Client: A glutamine on a helix sits in the middle of the site on my target, a DUF2529 domain-containing protein.

The target sequence is MQKIFLTQLQGLVTKMNDTYEGAFEDGARLMAQSIVSGGRIGIYASGDMEGVVSQAIKGVDRLEGVVEISSTLDESFSEMDTVLLFSPSPNEAATCMLADQLRERGVSTVAVYTGEKRDDSPSLEDLADAAIDLGVTRGLIPGDDGRRKGQPRLLVALYAYYTLYFTVEEILEEHR

The starting minibinder is MSAAERRRERRIRFVRKQIAILEVALRRARADEDASDAEERERRIQALIGFLKGYDEELRELE

The predicted pose of the binder on its target:
């Protein structure tokens, strides 16, 4: 099971990075612009993607000055700021409401999400300035009862965080 | 209007928005006489100029 999981996980992160290379660059550029402008980087995550917030704030490879934000209130964010949104669904109501509020204020947004898109409600793909789909729909290991195990959503989201983190570092290095 | 034209117009609006934001940031950085690290202030100013140049070039290509 471990070898199959690792092989499938490697395929997912490679495909995500290749497919969304442009969105990663745009998102990292918005983040770098906020950093050099004296703005802030906010982070919001829902569900099991909340693990990304812990990495961003407490990890060795943290973004300095990152602020965790809630789904309901952020009156202090402005056009100088960028907010990262991590969600297990492209149509999750709370995250989409937050994205729409941020957009109305002119705050730049980078959305990282996965799951099947529904056309009957707002989507992070349409609301965010940069949108990255993890490409994760179900667990990677088939189970005997038809349930799947090894849902890699948080692992792939952490990989996306690091792709943004390193791309920001590269952009900042180019302007030193 | 075609899908490609809508994407181009959205990109133009986005780029113009970033230019406006960066021009404000640059003005503030140049006016910050209380900065405790003059070398860091100057690096920040040069980075903002670099971002603006990139967006200015992109806007000309789009228009």
């Amino acid at each position: 099971m471990q070898k199959i999981f690792l092989t499938q996980l490697q395929g997912l992160v490679t495909k995500m990075n290749d497919t969304y290379e442009g969105a990663f660059e745009d998102g990292a550029r918005l983040m770098a612009q906020s950093i050099v402008s004296g703005g802030r980087i906010g982070i919001y995550a829902s569900g099991d993607m909340e693990g990304v917030v812990s990495q961003a704030i407490k990890g060795v490879d943290r973004l300095e000055g990152v602020v965790e934000i809630s789904s309901t209130l952020d009156e202090s964010f402005s056009e100088m700021d960028t907010v990262l949104l991590f969600s297990p669904s492209p149509n999750e109501a709370a995250t989409c409401m937050l994205a729409d509020q941020l957009r109305e204020r002119g705050v730049s947004t980078v959305a990282v999400y996965t799951g099947e898109k529904r056309d009957d409600s707002p989507s992070l793909e349409d609301l965010a300035d940069a949108a990255i789909d993890l490409g994760v729909t179900r667990g990677l290991i088939p189970g005997d009862d038809g349930r799947r195990k090894g849902q890699p959503r948080l692992l792939v989201a952490l990989y996306a965080y690091y792709t943004l983190y390193f791309t920001v570092e590269e952009i900042l290095e180019e302007h030193r | 209007m075609s899908a490609a034209e809508r994407r181009r117009e959205r990109r133009i609006r986005f780029v113009r928005k970033q230019i406006a934001i960066l021009e404000v940031a640059l003005r503030r950085a140049r006016a910050d006489e209380d900065a405790s690290d003059a070398e860091e202030r100057e690096r920040r100013i040069q980075a903002l100029i670099g971002f603006l140049k990139g967006y200015d070039e992109e806007l000309r290509e789009l228009e």

How do they meet?

Consultant: Every structure and binding effect here comes from calculation, not experiment. That glutamine, Gln33, hydrogen-bonds to the binder's Gln18 and Tyr55. On the binder's first helix, Arg11 pairs with target Asp26, and Phe14 rests on target Leu30 and Asp129. The second helix covers target Val36, with binder Phe51 also reaching Ala32, Gln33, Ile171 and His175.

Client: What do the replacements K17R and L22N do in the binder's first helix?

Consultant: They bring a predicted gain and become the baseline. Arg17 keeps lysine's hydrogen bond to the target's Gly106 backbone and adds a salt bridge to Asp129, while Asn22 lies against target Gln33 as leucine does. Arginine's broad charged tip may suit the two partners, though neither replacement is isolated.

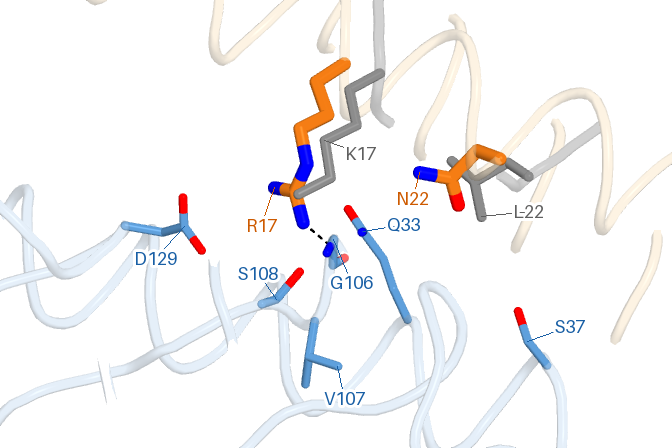
K17R and L22N, old side chains gray and new ones orange, with target Gln33, Gly106 and Asp129 in blue. The close-ups each come from a single predicted structure, whose polar contacts are dashed; the text counts only contacts that most of the models share.

Client: And R17V with N22Q?

Consultant: That mutant ranks far lower. Short, nonpolar valine loses the links to target Gly106 and Asp129, a plausible cause, since Gln22 still touches target Gln33. Binder Arg10 also drops a hydrogen bond to the target's Asp126 backbone.

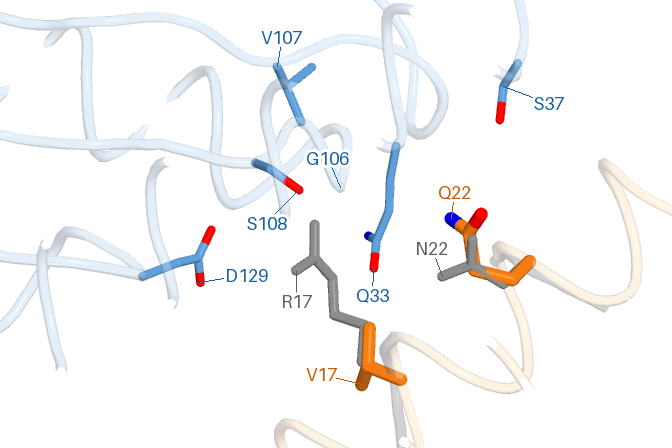
R17V and N22Q beside target Gln33, Gly106 and Asp129.

Client: What about N22E, with R43Q and A47K on the second helix?

Consultant: The calculation strongly disfavors them. In the baseline, Arg43 touches target Arg176, and Ala47 sits against target Val36 and His175. Lysine might crowd alanine's spot, but the mutant has no reliable placement from which to judge.

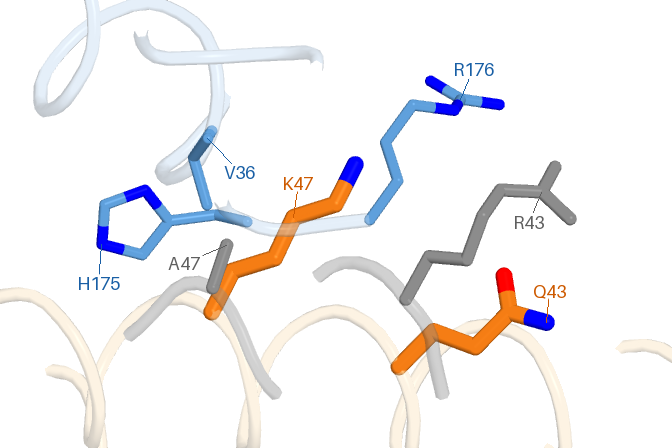
A47K and R43Q near target Val36, His175 and Arg176.

Client: Suppose R17K is combined with A25G.

Consultant: The predicted loss is large. Lysine may forfeit the bridge to target Asp129. Binder Ala25 only grazes target Ser37 and Met80, but flexible glycine could loosen the first helix. Both are guesses, because the bound arrangement is uncertain.

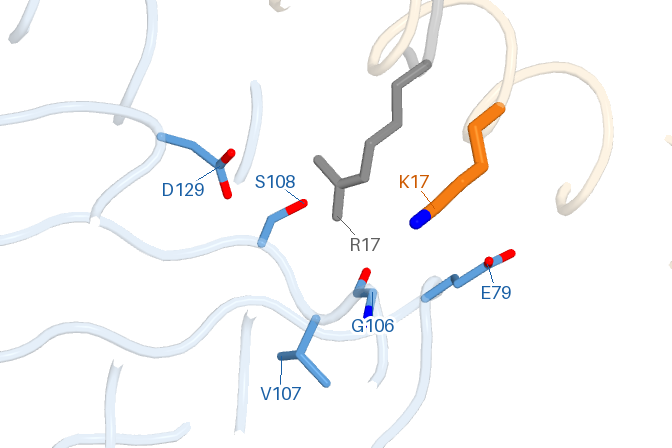
R17K laid onto the earlier design's pose, near target Gly106 and Asp129.

Client: How does A25G fare with Y55R?

Consultant: By the model, it is much less likely to bind. Gly25 stays as peripheral as alanine. Tyr55 lies against target Arg29 and Gln33 and hydrogen-bonds to the latter, whereas arginine merely brushes them. Trading that ring for a positive charge near Arg29 probably hurts, and glycine may add to the cost.

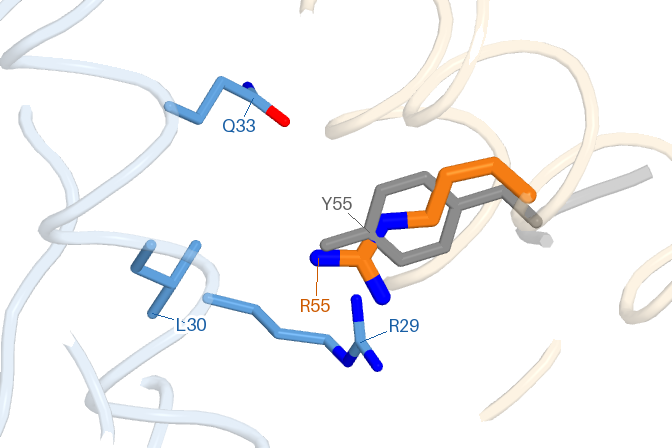
Y55R with target Arg29, Leu30 and Gln33.

Client: What comes of N22R, R43Y and F51M?

Consultant: A steep predicted loss. The model cannot settle on a complex, so the new contacts are unknown. Flexible methionine may be a poor substitute for Phe51's flat ring against target Ala32, Val36 and Ile171.

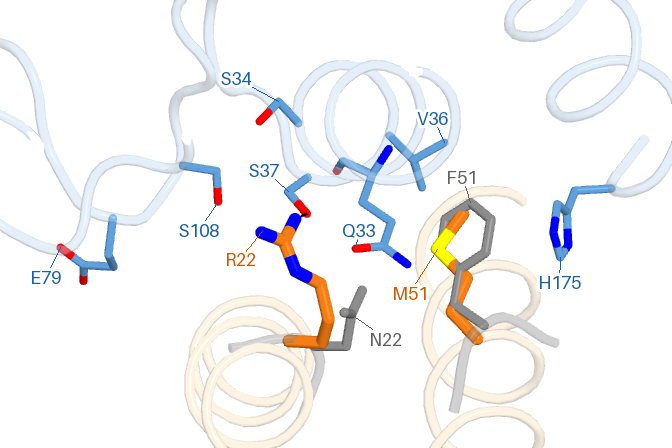
F51M and N22R near target Gln33, Val36 and His175.

Client: And R17Y with L48R?

Consultant: This pair ranks far below the baseline. Tyrosine removes the charge that pairs with target Asp129, and arginine puts a charge where leucine meets the target's nonpolar Val36. Either could matter, but no dependable structure emerges.

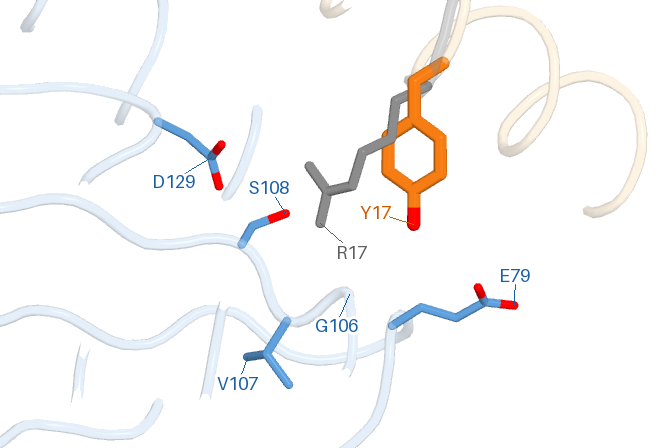
R17Y beside target Gly106 and Asp129.

Client: What about E9Q, N22T and, in the binder's loop, D37S?

Consultant: They are heavily disfavored by the calculation. Binder positions 9 and 37 have no lasting target contact before or after, and Thr22 gains a hydrogen bond to target Gln33. Binder Arg10, Arg43 and Tyr55 lose contacts elsewhere, which the local changes don't explain.

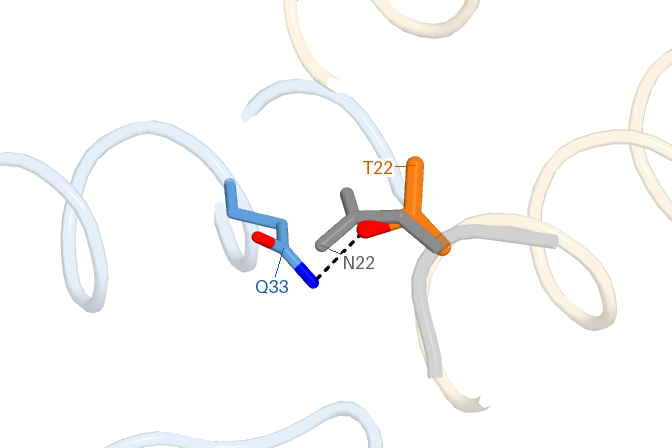
N22T beside target Gln33.

Client: How do R11N and I21K do on the first helix?

Consultant: They rank much lower. Neutral asparagine cannot reproduce Arg11's salt bridge to target Asp26, and lysine replaces an isoleucine resting on target Glu79 and Met80. Without a trustworthy complex, this mutant alone cannot separate their effects.

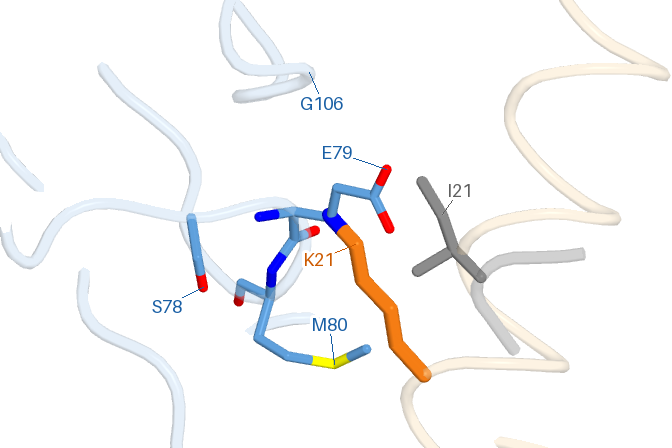
I21K laid onto the earlier design's pose, near target Glu79, Met80 and Gly106.

Client: And I21K with Q18N?

Consultant: That mutant ranks higher and is the new baseline. Lys21 still lies along target Glu79 and Met80, and now hydrogen-bonds to Ser108 and the backbones of Glu79 and Gly106. Its amine seems suited to oxygens that isoleucine cannot bond with. Asn18 keeps the bond to target Gln33, and binder Asn22 gains one. This casts suspicion on R11N in the previous mutant, although Q18N also differs.

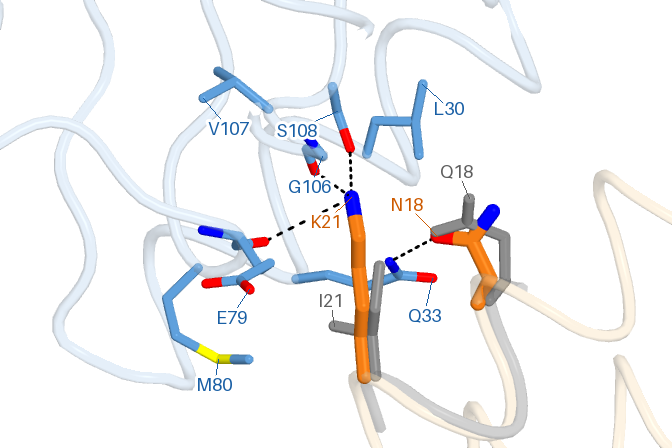
I21K and Q18N with target Gln33, Glu79, Gly106 and Ser108.

Client: What happens with R43F, L48H and G54I on the second helix?

Consultant: The model finds binding more likely, so all three join the baseline. Phe43 keeps the contact with target Arg176 and extends to Val36 and His175, plausibly adding buried surface while removing a like charge. His48 stays on target Val36, and Ile54 reaches target Arg29 where glycine offers nothing. Binder Arg10 also gains a salt bridge to target Asp126. The credit belongs to the set.

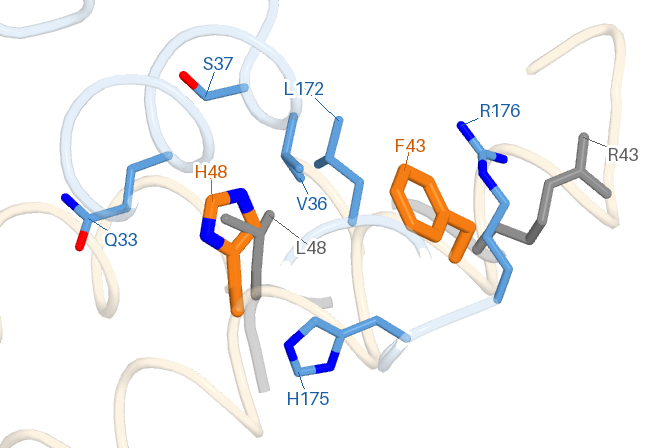
R43F and L48H with target Val36, His175 and Arg176.

Client: What about the larger side chains of N22Y, A25I and A47L?

Consultant: They give a large predicted loss. Ile25 reaches target Gln33, and Leu47 keeps alanine's partners, but binder positions 18 and 22 both stop hydrogen-bonding to Gln33. The added bulk may disturb the polar fit around that glutamine.

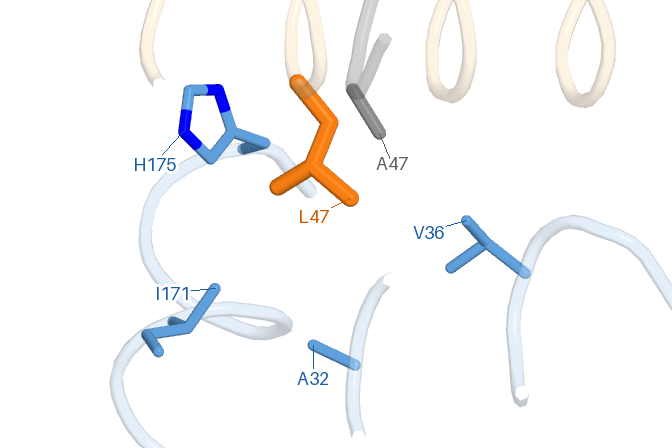
A47L among target Ala32, Val36, Ile171 and His175.

Client: And F14Y, N18Q and Y55M?

Consultant: The mutant falls far down the ranking. Tyr14 only skims target Asp26, Leu30 and Asp129, where phenylalanine sits closely. Met55 loses tyrosine's hydrogen bond and close contact with target Gln33. Gln18 keeps its bond, so the two aromatic positions look the likelier causes.

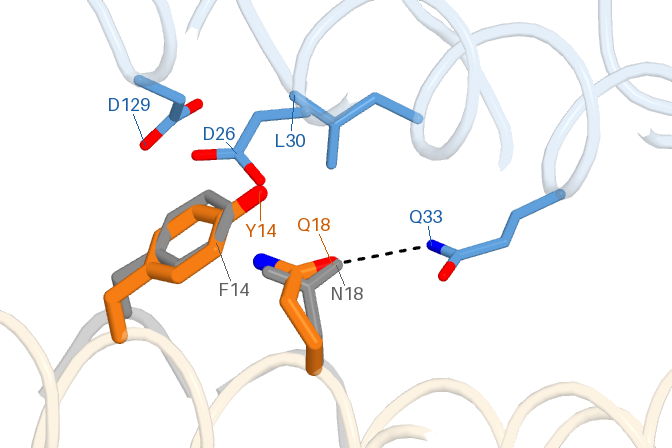
F14Y and N18Q with target Asp26, Leu30, Gln33 and Asp129.

Client: How does F14N do with R28W?

Consultant: It ranks lower. Small, polar Asn14 leaves target Asp26 and Leu30 and hardly reaches Asp129, while Trp28 loses arginine's faint touch on target Met80. Binder Glu58 also ends up near the like-charged Asp26. The missing phenyl ring is probably the main cost.

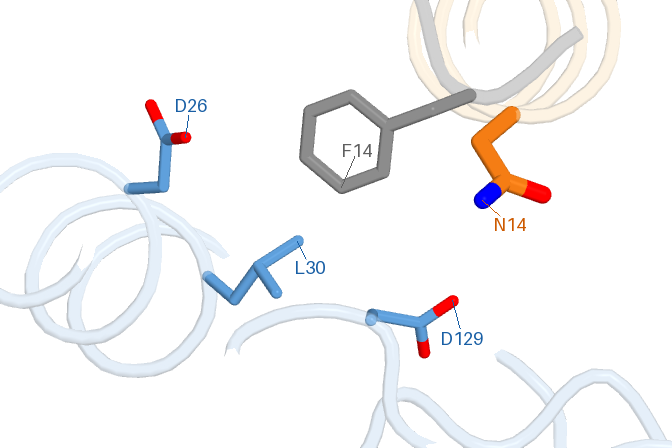
F14N near target Asp26, Leu30 and Asp129.

Client: What do N18L and F43K give?

Consultant: Binding becomes far less likely in the model. Leu18 trades the hydrogen bond to target Gln33 for contact with Leu30. Lys43 disengages from target Val36, His175 and Arg176, perhaps lacking the ring's surface and being repelled by the arginine. Either replacement could contribute.

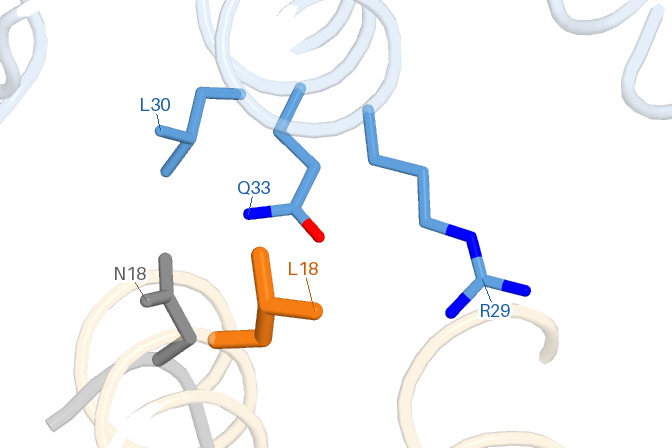
N18L with target Arg29, Leu30 and Gln33.

Client: And R44Q with F51V?

Consultant: The calculation sharply disfavors it. In the baseline, both positions touch target Val36, and valine seems too short to span the patch from Arg29 to Ile171 that Phe51 covers. That remains inference, as the mutant finds no convincing position on the target.

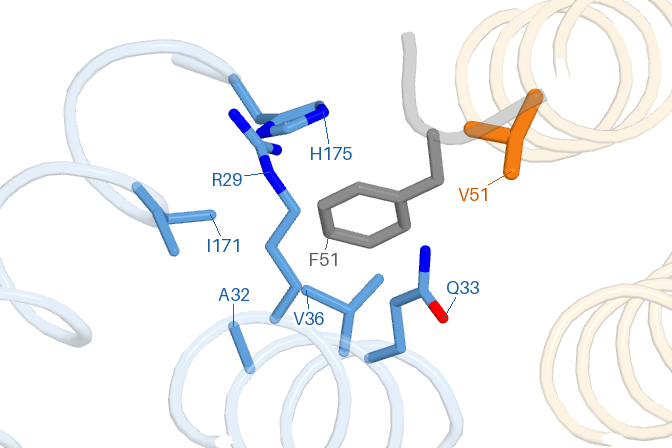
F51V among target Arg29, Ala32, Gln33, Val36 and Ile171.

Client: What about N18Q with Y55R?

Consultant: A large loss is predicted. Both positions give up their hydrogen bonds to target Gln33: Gln18 rests on target Leu30, and Arg55 makes only glancing contacts. Glutamine at 18 makes that bond in other designs, so losing tyrosine may be what unsettles this region.

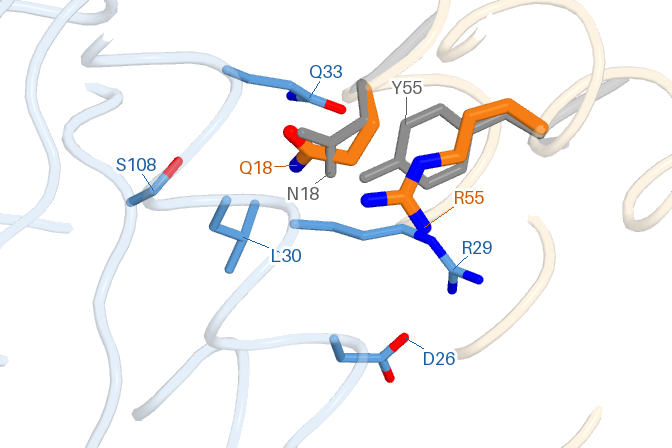
Y55R and N18Q near target Asp26, Arg29, Leu30 and Gln33.

Client: How do E40K, R44I and F51Y compare?

Consultant: They rank below the baseline. Lys40 loses glutamate's salt bridge to target Arg176, while Ile44 stays on target Val36. Tyr51 picks up target His175 but leaves Ala32 and Val36, perhaps because its hydroxyl suits that nonpolar patch poorly. The charge reversal could matter just as much.

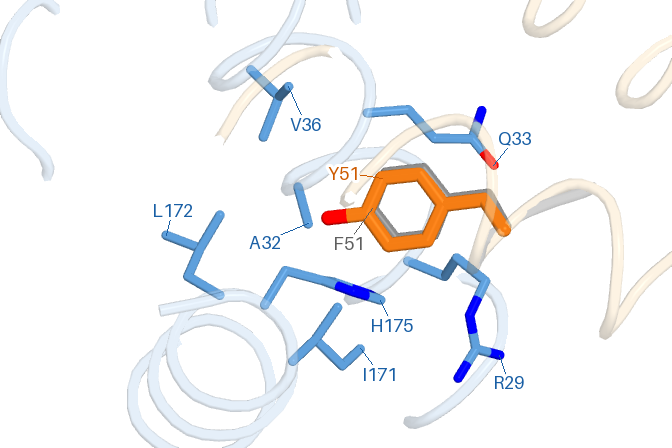
F51Y with target Ala32, Val36, Ile171 and His175.

Client: Which design is best overall?

Consultant: The one carrying K17R, Q18N, I21K, L22N, R43F, L48H and G54I. It ranks far above the start, and its interface is predicted with confidence.

Its sequence is MSAAERRRERRIRFVRRNIAKNEVALRRARADEDASDAEEREFRIQAHIGFLKIYDEELRELE

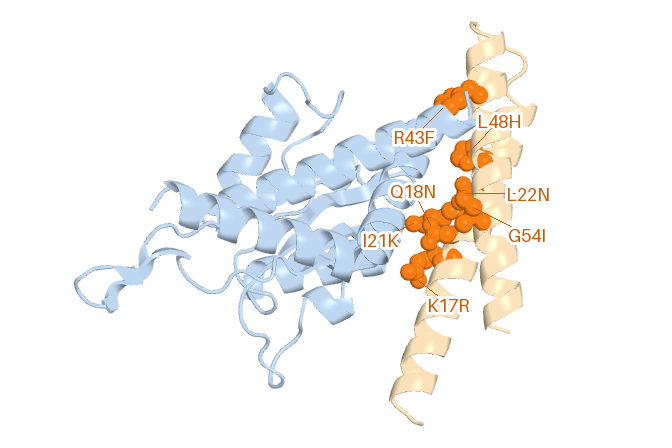
The final complex, target pale blue and binder pale orange, with side chains that differ from the start as orange spheres.

Client: So what does this target want from a binder?

Consultant: The predictions favor hydrogen-bonding partners around target Gln33, supplied by binder Asn18, Asn22 and Tyr55. They also favor phenylalanine at binder position 14 over target Leu30, at 51 over Ala32, Val36 and Ile171, and at 43 over Val36 and His175. Binder Ala47, His48 and Ile54 fill out that face.

Around it, the favored charges complement the target. Binder Arg10, Arg11 and Arg17 meet target Asp126, Asp26 and Asp129, binder Glu40 meets target Arg176, and binder Lys21 bonds to the target's loop backbones.

The calculations argue against shrinking the aromatic residues, adding hydroxyls at binder positions 14 or 51, breaking those salt bridges, placing glycine at 25, or enlarging 22, 25 and 47 together. Every mutant combines replacements, so each single-position preference is an inference.